# Tuning a minibinder against NmtR

NmtR is a bacterial transcriptional regulator of the helix-turn-helix type. The site considered here spans the end of one helix, the loop and strands beside it, and the face of another helix rich in acidic residues.

The target sequence is: MVSMVTAETRRDASPLSVADAERLAEIMQALASPARLRILSMLSARPSTVTELSEQLQIGQTTVSNHLRLLRHLSLVTGSRAGRHIHYSLFDDHVTELLDEAIGHLEHLPRGG

The starting design is a helical minibinder of 70 residues: SANLSPAEKEIRAKYNRRVSRRVQRKFRKLGMEAEAEEVGRRVAEFLAREEFEKAYELLMAARRELRRLQ

This is the structural model for those sequences.
């Protein structure tokens, strides 16, 4: 079994390169916003337009659009045009998994109240 | 849900199918084959009837259960 597993495992044991660490830090900094986390959480449940996100989350449409621009730039969300509206969703299953793992961790923590 | 364009329906259907496959995979990884099959069947039934909100609700509940089990 000299397969890809052996090569990938040895490669995966190395520390992140500086470039990868910087890119990942940028992504993590984008997640350090309650507003953006709430947007991502809603998109994890269903595709949504700016109007739907604004109404459901009680965040102004311009603010939602600015957040979505940043999230799209970092490949955390994607948009699909349907008529006059863009329907946003999480970029892929990897982003969905990241959010589910973070929420799962949070739900296992002790809570005051 | 009323008055959705064909493109909007496809966006919703594609999303629900993708999340359903992920949920099924996670249940199977936990050895919960019956639950995986039930989710897949019920989502397919909801999508056939264009009941996208019901599919979302089912999948959200399944994802909450998976988070509790992990």
């Amino acid at each position: 079994m000299v397969s890809m597993v052996t090569a990938e495992t040895r490669r995966d044991a190395s520390p992140l390169s500086v470039a990868d660490a910087e890119r990942l830090a940028e992504i993590m900094q984008a997640l350090a916003s309650p507003a953006r986390l709430r947007i991502l959480s809603m998109l994890s449940a269903r595709p949504s337009t700016v109007t739907e996100l604004s109404e459901q989350l009680q965040i102004g449409q311009t603010t939602v659009s600015n957040h979505l621009r940043l999230l799209r730039h970092l490949s955390l969300v994607t948009g699909s045009r349907a008529g006059r509206h863009i329907h946003y969703s999480l970029f892929d299953d990897h982003v969905t998994e990241l959010l589910d793992e973070a929420i799962g961790h949070l739900e296992h923590l002790p809570r005051g109240g | 849900s009323a008055n959705l364009s064909p493109a909007e329906k496809e966006i919703r259907a594609k999303y629900n199918r993708r999340v359903s496959r992920r949920v099924q995979r996670k249940f199977r990884k936990l050895g919960m084959e019956a639950e995986a099959e039930e989710v897949g069947r019920r989502v397919a039934e909801f999508l056939a009837r264009e009941e996208f909100e019901k599919a979302y609700e089912l999948l959200m509940a399944a994802r909450r259960e998976l988070r509790r089990l992990q």

Every structure and binding outcome here comes from computation, with nothing measured. Each mutant is built on the running best and compared with it, and its mutations carry forward only if it takes over.

## K26T

Would K26T, in the binder's first helix, count as an affinity-maturing mutation? No, it erodes predicted affinity. A long, positive side chain becomes a short, branched one that generally suits helices less well. Neither design settles into a reliable position on NmtR, so contacts cannot explain the drop.

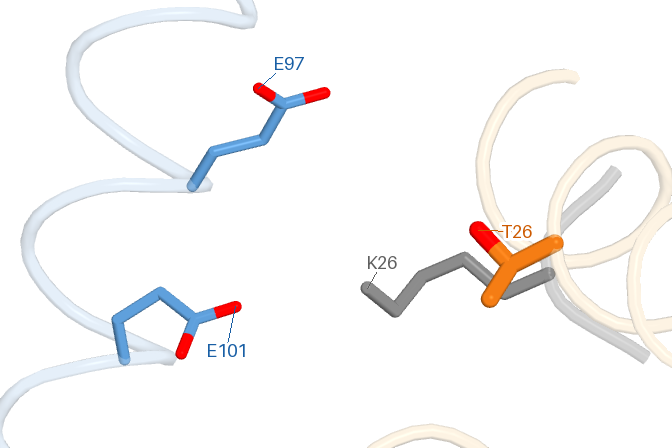
K26T near target E97 and E101, with the old side chain gray, the new one orange and target residues blue. Each close-up shows one of several predicted models, with close polar atoms joined by dashes; a bond that most other predictions lack is treated as absent in the text.

## I11N and R22N

Does binding survive I11N and R22N intact? No, it is predicted to weaken. The first helix trades a hydrophobic residue and a positive one for asparagines, which are poor helix formers. The binder's placement remains uncertain, and the two effects cannot be separated.

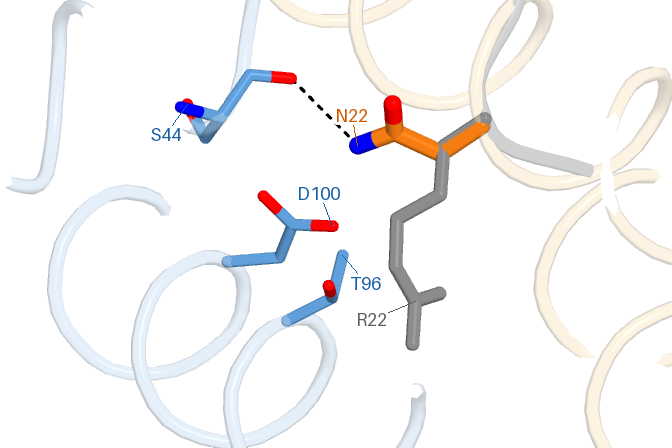
R22N near target S44, T96 and D100, with the old binder laid onto the new pose.

## Y15V

Is the Y15V mutant a better binder than the running best? No, it is predicted to bind worse. Valine removes an aromatic ring from the first helix, but there is still no dependable binding geometry to interpret. The starting design stays.

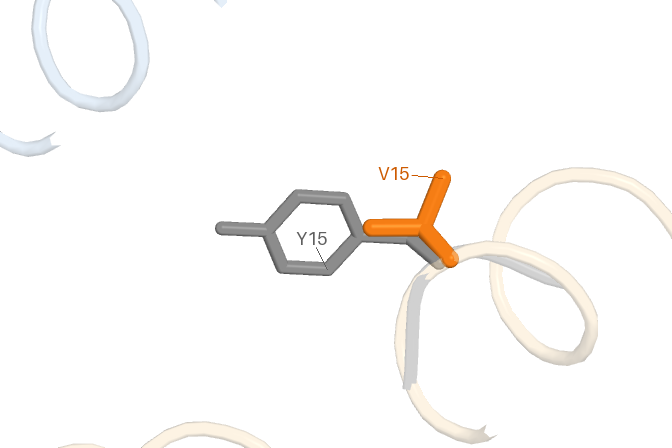
Y15V, with the old binder laid onto the new pose and no target residue close enough to draw.

## A7E and Y15H

Would A7E and Y15H together mature affinity? Yes, the predicted gain is large, and both mutations carry forward.

The binder now has a well-defined place on NmtR. Its H15 rests against target A45, R46 and P47, where a helix runs into a loop, and hydrogen-bonds to the backbone of A45. Binder E7, earlier in the first helix, only grazes target A82. Histidine's compact, polar ring looks well suited to this corner, though the pair shares the credit.

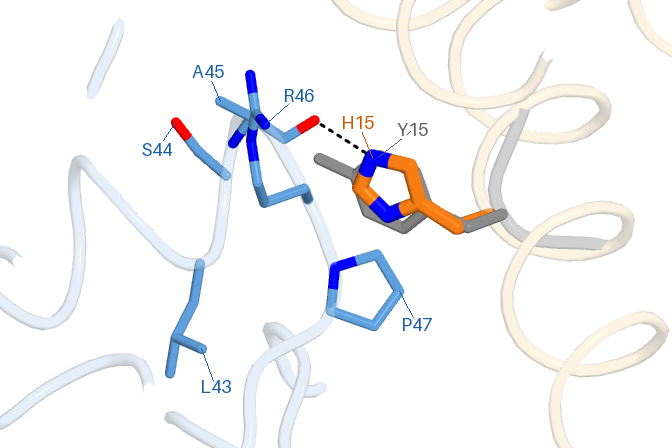
Y15H beside target L43, S44, A45, R46 and P47.

## R12K and R67L

Does binding hold up under R12K and R67L? No, modelled binding weakens. In the binder's third helix, R67 forms salt bridges with target D100 and E107 and lies against D100 and I103. Leucine keeps only the packing on D100. In the first helix, R12K gives up faint contacts with target E52 and H87. Position 67 seems the likelier cause, but it is not isolated here.

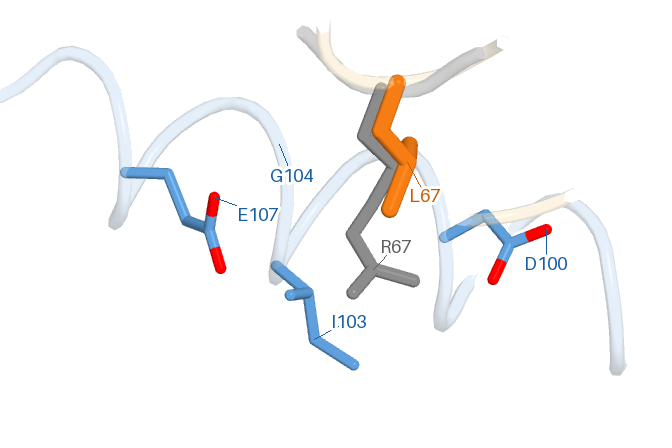
R67L beside target D100, I103, G104 and E107.

## R67W

Does R67W make a better binder than the running best? No, the two are predicted to be about equal, so arginine stays. Tryptophan loses the salt bridges but still covers target D100 and I103, and it hydrogen-bonds to D100. Elsewhere, binder K26 pairs with target E101 and the backbone of binder Q70 bonds to target H108, while binder M60 leaves target A45. The gains and losses may cancel.

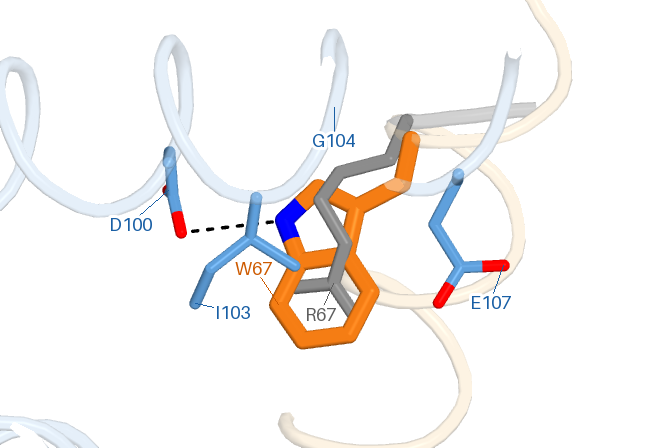
R67W beside target D100, I103, G104 and E107.

## V19N

Is V19N an affinity-maturing mutation? No, predicted affinity stays flat, and valine is kept. This first-helix position only brushes target S44 as valine, and S44 and A45 as asparagine, which may explain the tolerance. Binder R18 shifts its packing from target D93 to D92, and binder H15 loses its hydrogen bond to the target A45 backbone at no evident net cost.

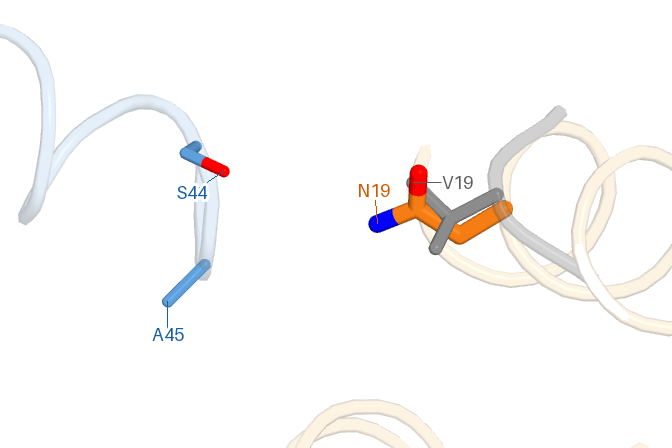
V19N near target S44 and A45.

## Y56E

Does binding survive Y56E intact? Yes, and it is predicted to improve, making this mutant the running best.

In the third helix, tyrosine lies against target R46 and P47. Glutamate gives up P47 but keeps the R46 contact and adds a salt bridge, suggesting that this arginine prefers an opposite charge to an aromatic neighbor. Binder H15 also gains a hydrogen bond to the target S44 backbone, and binder R67 reaches target G104. Less favorably, binder R12 now sits near the like charge of target R46, and binder R63 loses its packing against target S44.

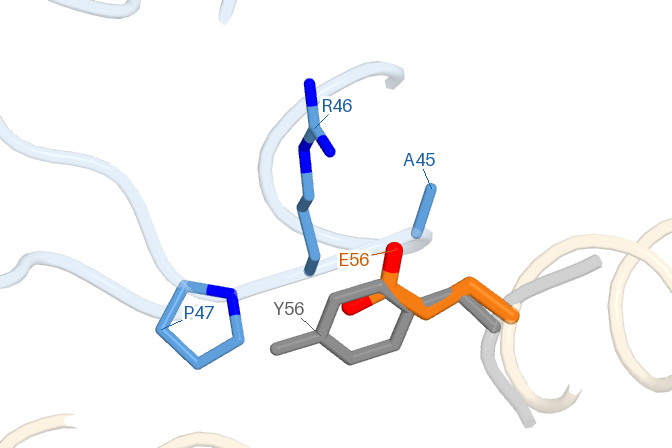
Y56E beside target A45, R46 and P47.

## H15D

Does the H15D mutant outdo the running best? No, it is predicted to bind far worse. Histidine hydrogen-bonds to the backbone of target S44 and A45 and fits against A45, R46 and P47. Aspartate retains only P47. It has no ring and, when charged, cannot donate a hydrogen bond, which plausibly leaves this corner poorly matched.

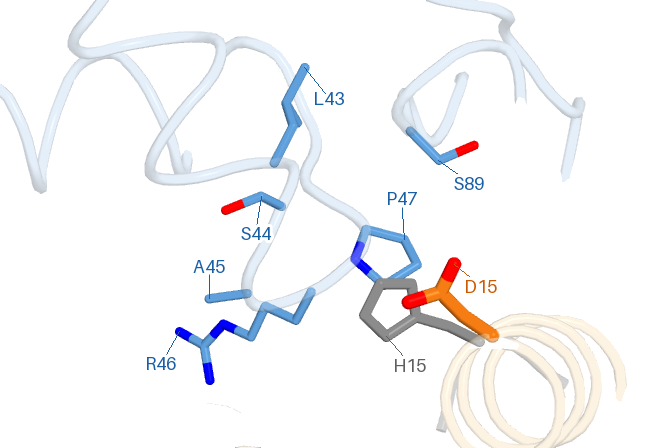
H15D among target L43, S44, A45, R46, P47 and S89.

## R63K and R67W

Would R63K with R67W mature affinity? No, computed affinity falls sharply. Binder R63, in the third helix, links two parts of the target, hydrogen-bonding to both backbone and side chain of S44 while forming a salt bridge with D100. Lysine keeps all but the backbone bond. Binder W67 loses arginine's salt bridges, though it lies along target I103, G104 and E107 and makes hydrogen bonds with D100 and H108. This mutant alone cannot apportion the blame.

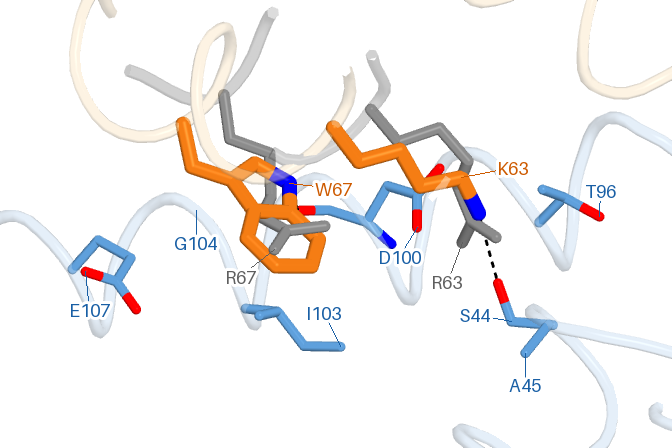
R63K and R67W with target S44, A45, T96, D100, I103, G104 and E107.

## E7Y and R63N

Does binding come through E7Y and R63N intact? No, it weakens greatly in the prediction, and the binder no longer docks reliably. In the running best, binder E7 touches target A82 and hydrogen-bonds to the G83 backbone, while binder R63 spans target S44 and D100. Short, neutral asparagine is unlikely to reproduce that span, but either mutation could contribute.

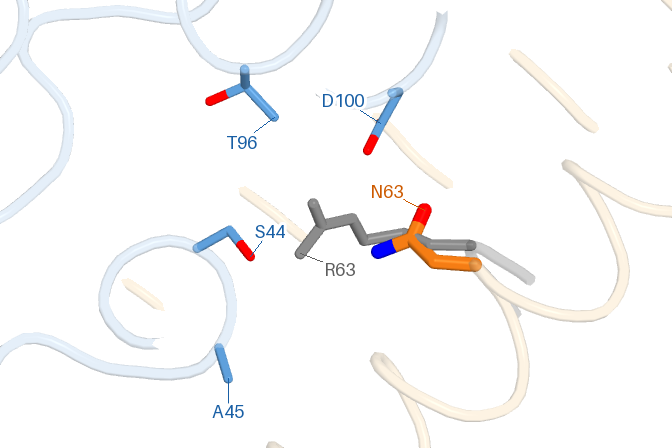
R63N near target S44, A45, T96 and D100.

## H15Y and R22K

Do H15Y and R22K together beat the running best? No, predicted binding is far worse, and the binder's placement becomes uncertain. Bulkier tyrosine may not fit where histidine meets the target backbone. However, the mutant also replaces binder R22, which rests on target T96 and forms salt bridges with E97 and D100, so the cause is unresolved.

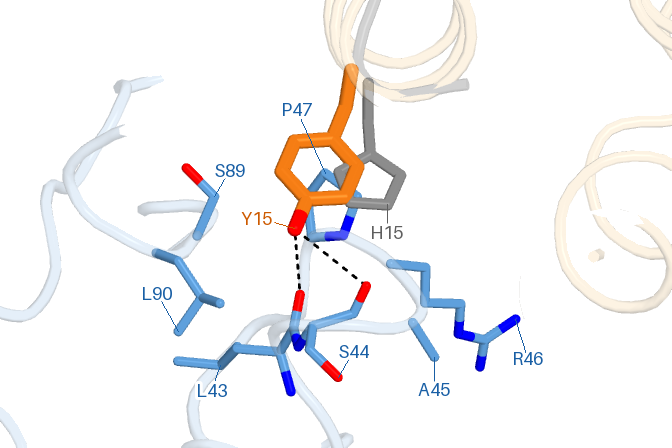
H15Y among target L43, S44, A45, R46, P47, S89 and L90.

## R63K

Is R63K by itself affinity-maturing? No, it erodes predicted affinity severely. Lysine keeps the hydrogen bond to the target S44 side chain but loses the backbone bond and the D100 salt bridge. Binder R67 also stops packing against target D100.

Both mutants carrying K63 lack the backbone bond. Positive charge alone therefore seems insufficient: arginine's broad, forked tip can serve several partners in a geometry that lysine cannot copy.

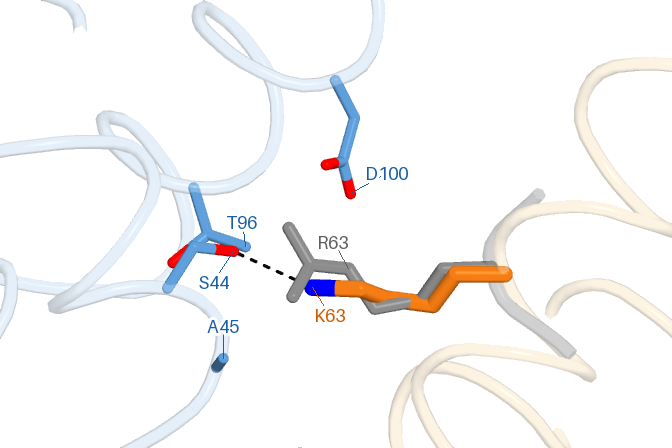
R63K beside target S44, A45, T96 and D100.

## H15V

Does binding withstand H15V? No, it is expected to be much weaker. Like aspartate, valine touches only target P47. New contacts from binder R12 to target P47, and from binder R18 to the target L90 backbone, do not compensate. That an acid and a hydrophobe fare alike points to the loss of histidine's shape and hydrogen bonding.

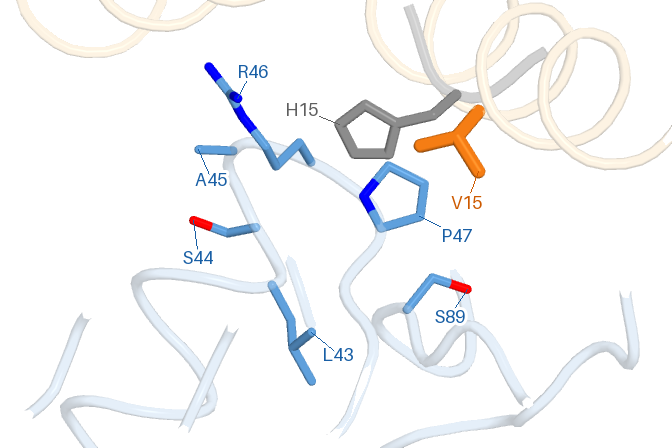
H15V among target L43, S44, A45, R46, P47 and S89.

## R22Y

Is the R22Y mutant a better binder than the running best? Yes, it is predicted to bind better, and the mutation carries forward.

Tyrosine gives up arginine's salt bridges with target E97 and D100, but extends the packing from T96 to D93 and E97 and hydrogen-bonds to D100. Binder R25 and K26 gain salt bridges to target E97 and E101, respectively, although binder H15 loses its bond to the target S44 backbone. The ring seems to cover this acidic helix better while its neighbors take over the charge pairing.

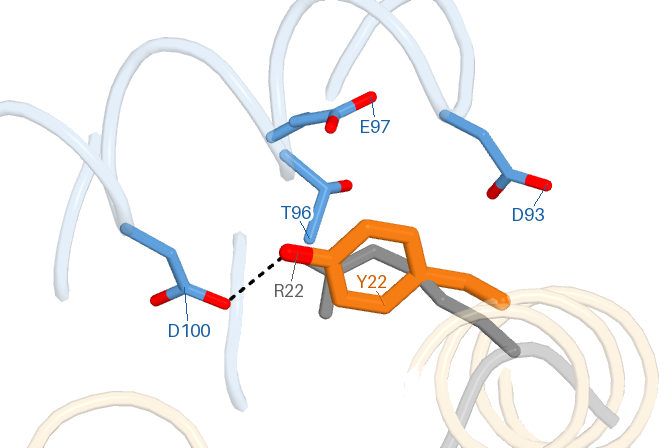
R22Y beside target D93, T96, E97 and D100.

## R63L and Q70T

Would R63L and Q70T mature affinity? No, modelled affinity drops steeply. Leucine makes none of arginine's polar bonds and merely grazes target D100. At the binder's tail, Q70 only brushes target E101 and H108, and threonine still brushes H108. Binder H15 and M60 gain contact with target S44, while binder K26 loses its salt bridge to target E97. Given the R63K result, position 63 is the stronger suspect.

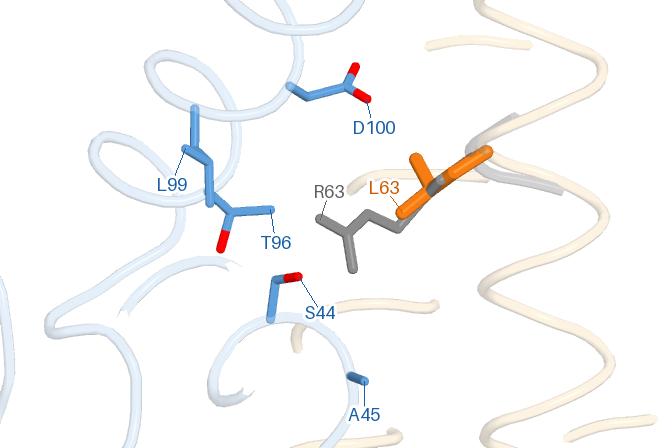
R63L near target S44, A45, T96, L99 and D100.

## R67W with Y22 and E56 in place

Does binding survive R67W in this background? No, this time it is predicted to weaken. Tryptophan again contacts target D100 and I103, and the binder's tail again bonds to target H108. The arginine it replaces, however, now packs against target G104 and E107 as well as making its earlier contacts, so there may be more to lose.

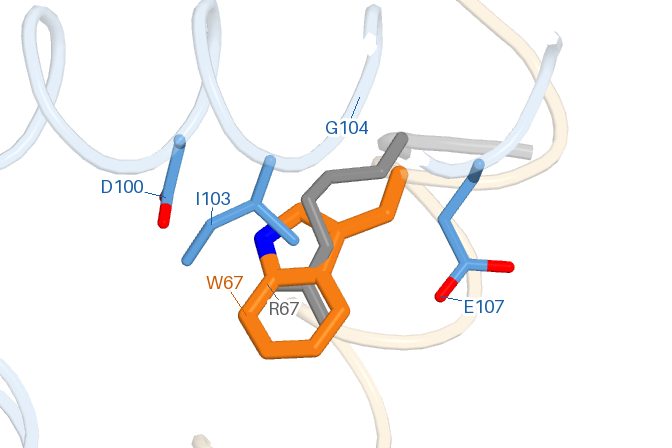
R67W with target D100, I103, G104 and E107.

## R12W

Does R12W improve on the running best? No, predicted binding is about equal, and the mutation is not kept. Tryptophan removes a positive charge near target R46 and settles against R46 and P47. Binder E8 gains a hydrogen bond to target H87, and binder E56 meets target A45. These favorable-looking contacts do not explain the flat result.

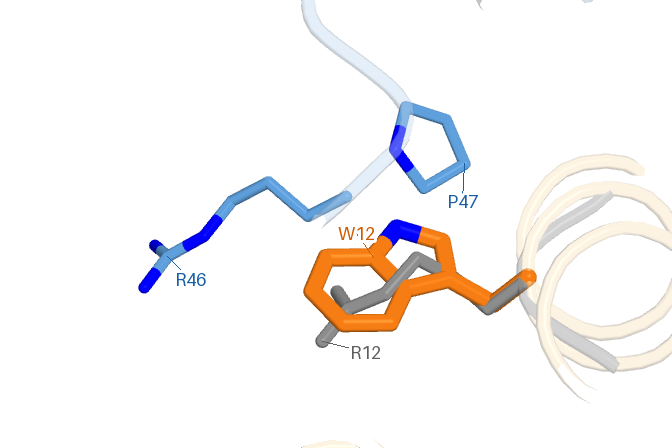
R12W beside target R46 and P47.

## What NmtR wants from a binder

The best design overall carries A7E, Y15H, R22Y and Y56E. It has a confidently modelled interface and is predicted to bind far better than the start.

Its sequence is: SANLSPEEKEIRAKHNRRVSRYVQRKFRKLGMEAEAEEVGRRVAEFLAREEFEKAEELLMAARRELRRLQ

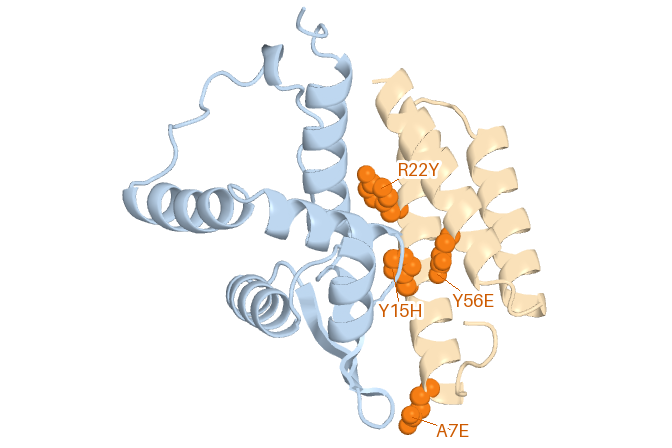
The final complex, with the target pale blue, the binder pale orange and the side chains that differ from the start as orange spheres.

The predictions most strongly favor two binder residues. H15 fits a small polar ring against target A45, R46 and P47, and R63 ties target S44 to D100. Every mutant that replaces either one fares far worse, even the conservative R63K.

Along the target's acidic helix, the predictions favor tyrosine at binder position 22, surrounded by positive side chains. Binder R18, R25 and K26 pair with target D93, E97 and E101, while binder R67 reaches target D100 and E107. Around target R46 the preferred charge reverses, and binder E53 and E56 supply it. Binder E7, E8 and I11 cover the target's strand region, though their individual contributions are untested.

Binder positions 12 and 19 tolerate the single mutations tried there. The changes to avoid, by these predictions, are small, ringless side chains at 15, shorter substitutes for arginine at 63, and hydrophobic replacements at 67, which at best break even.